# Stepwise mutation of a minibinder against a Bacteroidaceae anti-sigma factor antagonist

The binder covered a largely helical surface of the target, an anti-sigma factor antagonist from Bacteroidaceae, where leucine, methionine and phenylalanine side chains lay among serines and basic residues. The 94-residue minibinder met this surface with its third and fourth helices. Nothing was tested at the bench: all structures and effects on binding were computational predictions.

Target sequence, possibly one domain of the protein: MEIKIENTGDRIVVSLIGRLDTITVGELEQQVLPLLKAGTDMLFDCNGLEYISSSGLRLILLAHKKLSASEGRLALSNVAPSIKSIFDMTGFTSLLNFE

Starting binder sequence: PSPIERLLEAAEAFEREDFPPAIAEAIRRAKEAIREARDDEDDDEVIRRVLEVFDALHEEAQRSGRSFLSPRQREAAEELKEAFTRFVEAADAQ

The predicted pose of the binder on its target:
């Protein structure tokens, strides 16, 4: 899995390339948790995301919860139909912000 | 009832439907985590265990085909999804 983080001044863009699963979720967590400061506007760019497991979903919820509780926000973009179906199945589509 | 109590009711209803063993084991673990969270407020463990139920459902659908669920099983899964969504929303709003 490849992770690219860019601060554009207005938001932090985290690009996810490959598989977000039990093997790779720890690396993403380590890079993202320090960035979940109060008021942060974060975007997960899923253009390169090929797969997501329950462990990946859990991390996305954690980030969403932390940012929402601290007057920030998390959004997701470029989510492929196959990945979107996983969000739909768990009910996460109604909970998360998609751009 | 509170979001966690509604989630427990949905999990119990789900458990009563005769799902394949992997799904039945996953819901049993989720139900236990839900009960414990009423006392210790460990929402993260609840989320982990309920997502494992959805993983088990997804894996079985891939192995057996999308239509392996009866109408009653499908309704129970939808009710679990709805109650889970409400629980997660409440946890976020705290």
């Amino acid at each position: 899995m490849e992770i690219k983080i860019e601060n554009t001044g207005d938001r932090i863009v985290v690009s996810l390339i490959g598989r977000l699963d039990t093997i790779t979720v720890g690396e993403l967590e380590q890079q993202v948790l320090p960035l979940l400061k109060a008021g942060t506007d974060m975007l997960f760019d899923c253009n390169g995301l090929e797969y997501i497991s329950s462990s990946g979903l859990r991390l996305i919820l954690l980030a969403h919860k932390k940012l929402s509780a601290s007057e920030g926000r998390l959004a997701l973009s470029n989510v492929a139909p196959s990945i979107k179906s996983i969000f739909d199945m768990t009910g996460f589509t109604s909970l998360l912000n998609f751009e | 009832p509170s979001p966690i109590e509604r989630l427990l009711e949905a999990a119990e209803a789900f458990e009563r439907e005769d799902f394949p063993p992997a799904i039945a084991e996953a819901i049993r673990r989720a139900k236990e985590a839900i009960r414990e969270a009423r006392d210790d407020e460990d929402d993260d463990e609840v989320i982990r265990r309920v997502l494992e139920v959805f993983d088990a459902l997804h894996e079985e659908a891939q192995r057996s085909g999308r239509s392996f669920l009866s109408p009653r099983q499908r309704e129970a899964a939808e009710e679990l999804k709805e109650a889970f969504t409400r629980f997660v929303e409440a946890a976020d709003a705290q």

Each step mutated the working design, meaning the best binder up to that point, and was compared with it.

## Step 1: p.Arg48Gln

When p.Arg48Gln was tried, predicted binding rose. In helix 3, the binder's Arg48 had lain against target Arg58, bringing like charges together. Glutamine kept that contact and formed hydrogen bonds to target Ser54 and Arg58, while binder His58 reached target Ile86. Replacing repulsion with neutral hydrogen bonding probably explained the gain. The mutation entered the working design.

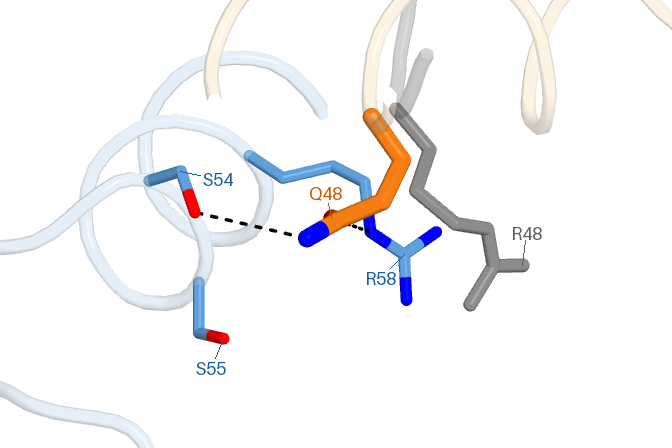
Binder p.Arg48Gln with target Ser54, Ser55 and Arg58, showing the old side chain in gray, the new one in orange and target residues in blue. The close-ups each come from a single predicted structure, whose polar contacts are dashed; the text follows the consensus of the predictions, so the two can differ.

## Step 2: p.Ala91Val

Under p.Ala91Val, modelled binding was essentially preserved. Alanine at this helix 4 position had only grazed target Lys65, and valine did the same, so its added bulk apparently found little to bury. The mutation was not kept.

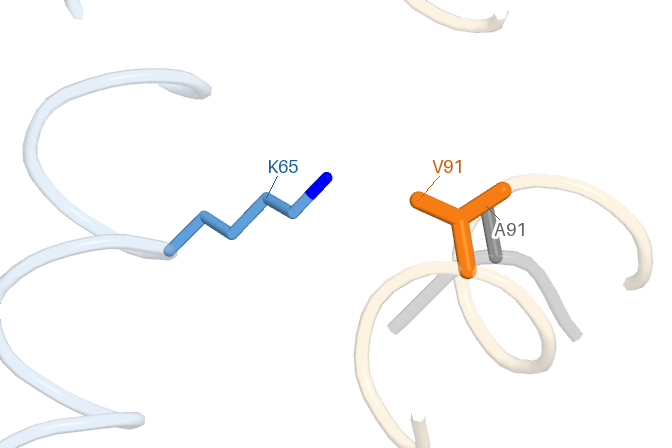
Binder p.Ala91Val beside target Lys65.

## Step 3: p.Leu51Val

With p.Leu51Val, the interface was predicted to become much weaker. The binder's Leu51, in helix 3, had nestled among target Ser54, Leu57, Arg58, Thr90 and Phe92. The variant could not be placed reliably on the target, so its contacts were unknown. Valine, shorter and branched nearer the backbone, plausibly failed to fill this largely nonpolar site. Leucine stayed.

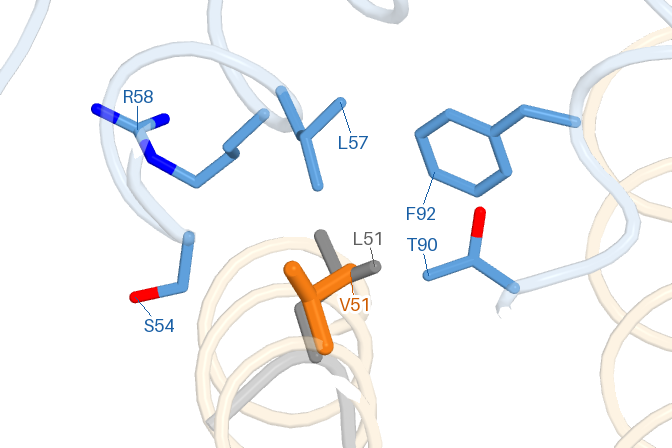
Binder p.Leu51Val with target Ser54, Leu57, Arg58, Thr90 and Phe92.

## Step 4: p.Asp55Glu

For p.Asp55Glu, the computed verdict was a large improvement over the working design. The binder's Asp55, in helix 3, had touched target Ser53 and Ser54 and hydrogen-bonded to the side chain and backbone of Ser54. Glutamate retained these interactions and added a hydrogen bond to target Tyr51, presumably because its extra methylene extended the carboxylate's reach.

Binder His58 also gained hydrogen bonds to target Ser85 and the Ser82 backbone, although binder Phe84 lost contact with target Phe92. The mutation was carried forward.

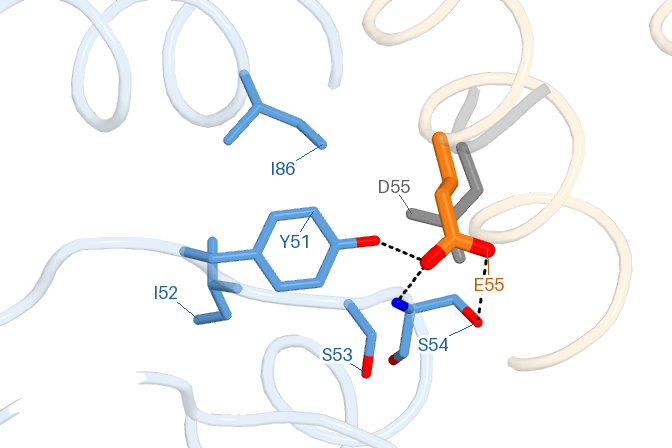
Binder p.Asp55Glu with target Tyr51, Ile52, Ser53, Ser54 and Ile86.

## Step 5: p.Leu51Lys/p.Glu52Asn

When p.Leu51Lys/p.Glu52Asn was tried, predicted binding dropped sharply. The binder's Leu51 had occupied the site lined by target Leu57 and Phe92, whereas its Glu52 had merely brushed target Ser54. No trustworthy binding arrangement emerged. Lysine was the likelier cause, since it would put a charge among nonpolar groups and near target Arg58, but the mutations were not separated. Both were discarded.

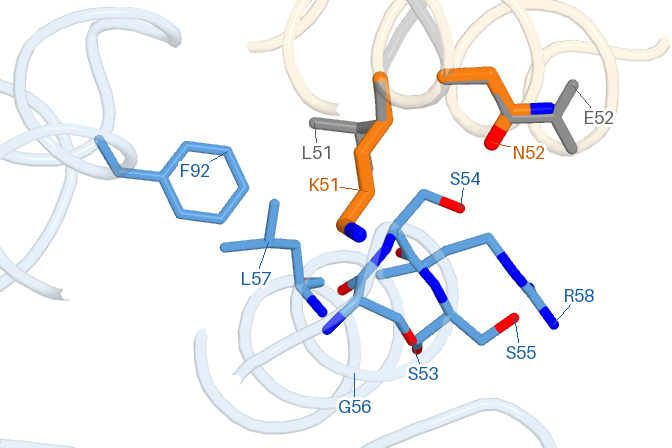
Binder p.Leu51Lys/p.Glu52Asn, overlaid on the earlier design's pose, with target Ser53, Ser54, Ser55, Gly56, Leu57, Arg58 and Phe92.

## Step 6: p.Glu59Asn/p.Asp92Leu

Under p.Glu59Asn/p.Asp92Leu, modelled binding improved. In helix 3, binder Glu59 had hydrogen-bonded to target Tyr51, which asparagine scarcely reached. In helix 4, binder Asp92 had formed a salt bridge with target Lys65; leucine instead rested against target Leu61, His64 and Lys65.

Binder Phe84 regained target Phe92, and the backbone of binder Ala91 bonded to target Lys65. Binder Lys81 left target Thr90 and bonded to the target's Asp88 backbone. Broader nonpolar contact may have outweighed the lost polar interactions, though neither mutation could be credited alone. Both joined the working design.

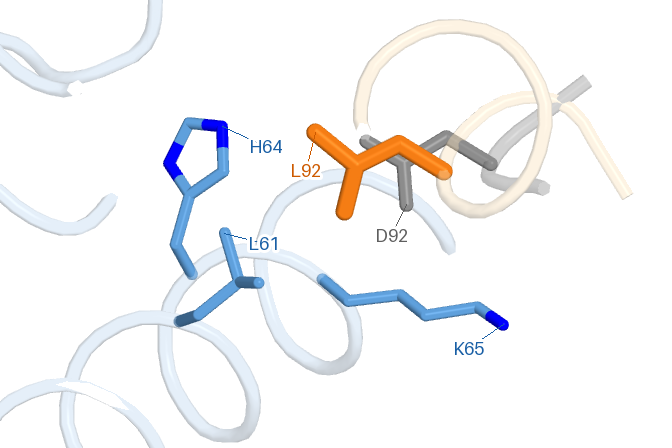
Binder p.Asp92Leu with target Leu61, His64 and Lys65.

## Step 7: p.Phe84Tyr

With p.Phe84Tyr, the interface was expected to become weaker. Either ring at this helix 4 position met target Phe92. However, binder Glu55 lost its hydrogen bond to the target's Ser54 backbone, and binder His58 lost those to target Ser82 and Ser85. The added hydroxyl found no partner on the target and may have been costly to bury. Phenylalanine was retained.

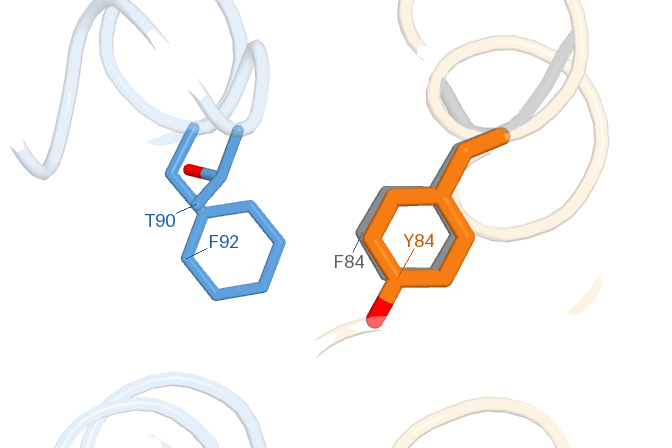
Binder p.Phe84Tyr with target Thr90 and Phe92.

## Step 8: p.Ala91Val

For p.Ala91Val, now on the updated working design, the computed verdict was little change. The backbone hydrogen bond from binder Ala91 to target Lys65 gave way to a glancing contact, and binder His58 lost its bonds to target Ser82 and Ser85. Those bonds therefore seemed dispensable, and unlikely to explain the preceding result alone. Alanine stayed.

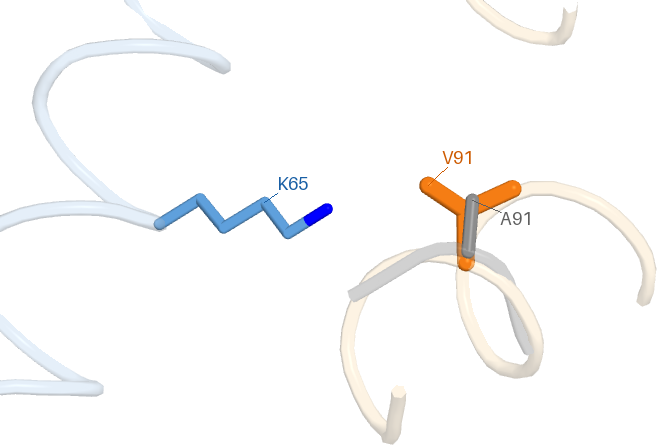
Binder p.Ala91Val near target Lys65.

## Step 9: p.Glu89Arg

When p.Glu89Arg was tried, predicted binding held steady. Like the glutamate it replaced in helix 4, arginine leaned on target Leu95. It added hydrogen bonds to the side chain and backbone of target Ser94, while binder Leu92 lost contact with target His64. Such peripheral bonds compete with water, which may explain the lack of benefit. The mutation was not adopted.

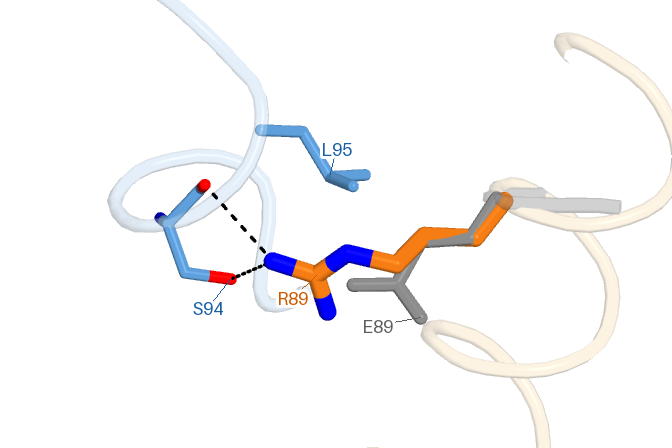
Binder p.Glu89Arg with target Ser94 and Leu95.

## Step 10: p.Glu52Arg

Under p.Glu52Arg, modelled binding was about the same. Both side chains at this helix 3 position only skimmed target Ser54. Target Arg58 gained a salt bridge with binder Asp44 and lost its hydrogen bond with binder Gln48, an exchange that may have balanced out. Glutamate remained.

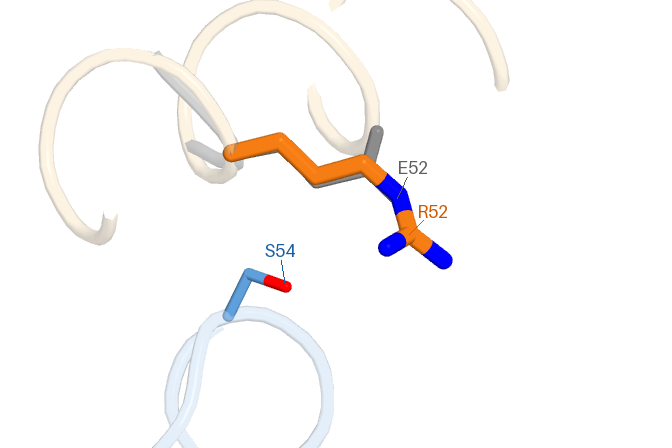
Binder p.Glu52Arg beside target Ser54.

## Step 11: p.Leu57Ile

With p.Leu57Ile, the interface was predicted to become neither stronger nor weaker. The binder's Leu57, in helix 3, had hardly reached target Met89. Isoleucine made fuller contact, but binder His58 lost its hydrogen bonds to target Ser82 and Ser85. Either aliphatic side chain appeared adequate, and leucine was kept.

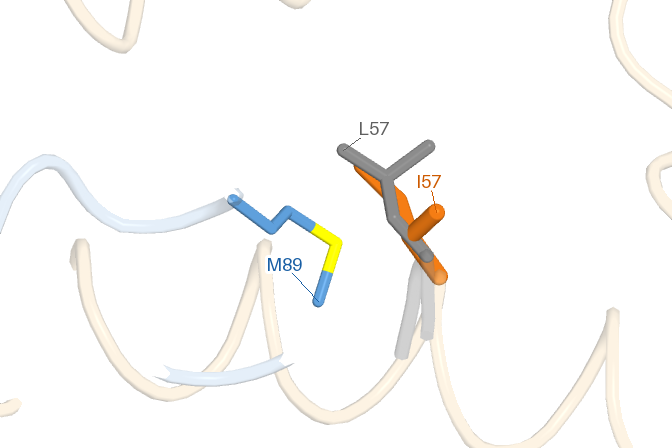
Binder p.Leu57Ile beside target Met89.

## Step 12: p.Thr85Val/p.Ala91Val

For p.Thr85Val/p.Ala91Val, the computed verdict was no appreciable change. In helix 4, binder Val85 preserved threonine's contact with target Leu95 and added target Gly91, while binder Val91 again lacked the backbone bond to target Lys65. Binder Lys81 traded its bond to target Asp88 for contact with target Thr90, and binder His58 lost its serine hydrogen bonds. The threonine hydroxyl seemed unnecessary, but neither mutation was carried forward.

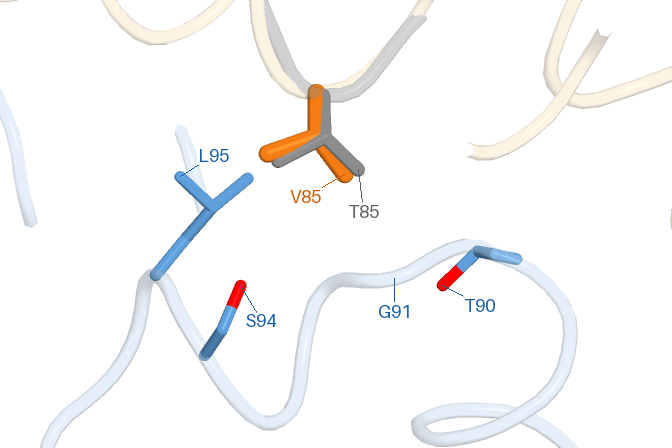
Binder p.Thr85Val with target Thr90, Gly91, Ser94 and Leu95.

## Step 13: p.Glu89Asn

When p.Glu89Asn was tried, predicted binding stayed level. The shorter asparagine largely withdrew from target Leu95, and binder Leu92 again lost target His64. With acidic, basic and neutral side chains faring alike, binder position 89 appeared to contribute little. The working design was unchanged.

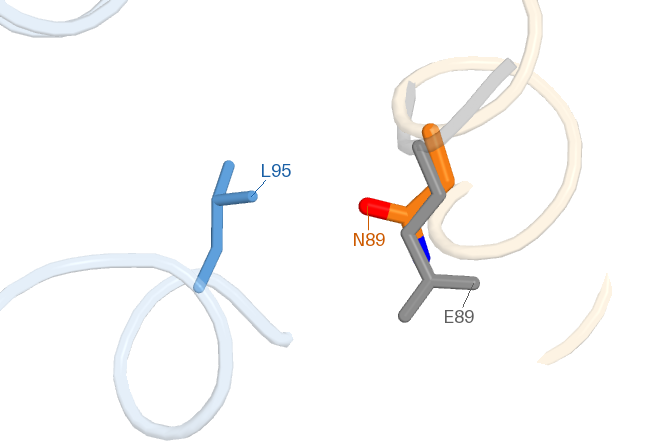
Binder p.Glu89Asn beside target Leu95.

## Step 14: p.Phe54Gln

Under p.Phe54Gln, modelled binding was severely impaired. The binder's Phe54, in helix 3, had lain across target Met89 and Thr90, and glutamine kept only Thr90. Binder His58 also lost its serine hydrogen bonds, but that had been tolerated before. The more probable cause was replacing a broad nonpolar ring, well suited to methionine, with a flexible polar amide. The mutation was rejected.

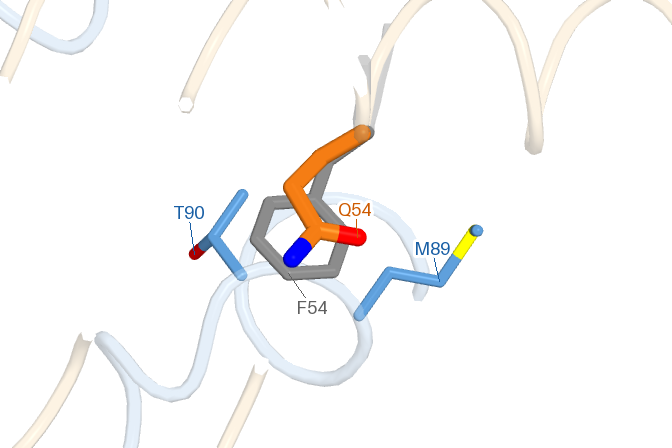
Binder p.Phe54Gln with target Met89 and Thr90.

## Step 15: p.Phe84Trp

With p.Phe84Trp, the interface was expected to remain about as strong. Tryptophan maintained contact with target Phe92 and hydrogen-bonded to the target's Thr90 backbone. Binder Ile47 gained contact with target Arg58, while binder Lys81 lost target Gly91. Since this larger ring was tolerated, tyrosine's penalty probably reflected its hydroxyl more than its size. Phenylalanine stayed.

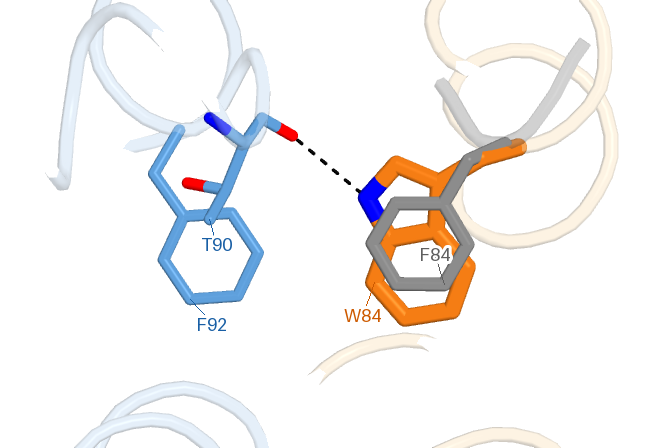
Binder p.Phe84Trp with target Thr90 and Phe92.

## Step 16: p.Phe54Gln/p.Phe84Thr

For p.Phe54Gln/p.Phe84Thr, the computed verdict was much weaker binding. Binder Gln54 again lacked contact with target Met89, while binder Thr84 still touched target Phe92. Binder Thr85 gained a bond to the target's Gly91 backbone, and binder Val88 reached target Phe92. Meanwhile, binder Ile47 left target Leu61, and binder Glu55 and His58 lost their bonds to the target's Ser54 and Ser82 backbones, respectively. Because p.Phe54Gln alone had caused a large predicted loss, threonine's contribution remained unclear. Neither mutation was kept.

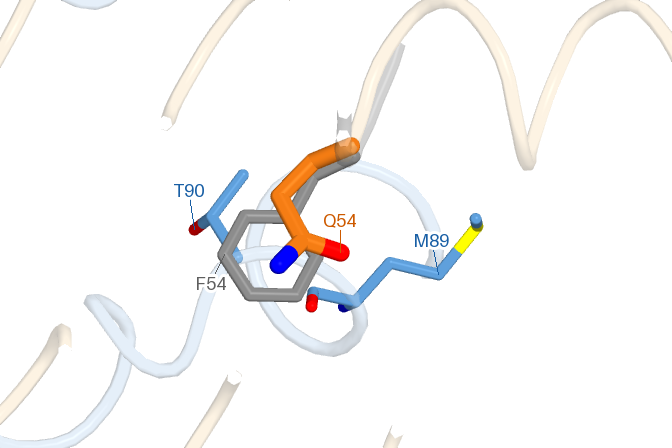
Binder p.Phe54Gln shown against target Met89 and Thr90.

## The final design and the target's preferences

The best design came from step 6 and carried p.Arg48Gln/p.Asp55Glu/p.Glu59Asn/p.Asp92Leu. It was predicted to bind far better than the starting binder, with a confidently modelled interface.

Final binder sequence: PSPIERLLEAAEAFEREDFPPAIAEAIRRAKEAIREARDDEDDDEVIQRVLEVFEALHNEAQRSGRSFLSPRQREAAEELKEAFTRFVEAALAQ

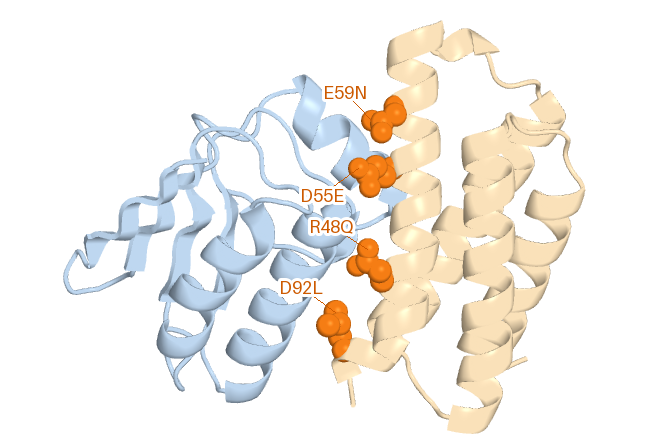
The final complex, with the target in pale blue, the binder in pale orange and side chains that differ from the start as orange spheres.

The predictions favored a nonpolar center, with binder Leu51 against target Leu57, Thr90 and Phe92, and binder Phe54 across target Met89 and Thr90. At binder position 84, phenylalanine or tryptophan suited target Phe92. Binder Ile47 and Val88 covered target Leu61 but were never varied. Binder Leu92 extended that cover, though it was favored only in combination with Asn59.

Beside this center, the models preferred neutral, hydrogen-bonding glutamine at binder position 48, facing target Arg58, and glutamate at 55, long enough to engage both target Tyr51 and Ser54. Binder positions 52, 57, 85, 89 and 91 accepted substitutions without predicted gain, and added contacts there were no guarantee of improvement.

The predictions argued against arginine at binder position 48, a shorter or probably a charged side chain at 51, polar glutamine at 54, the shorter aspartate at 55 and tyrosine at 84.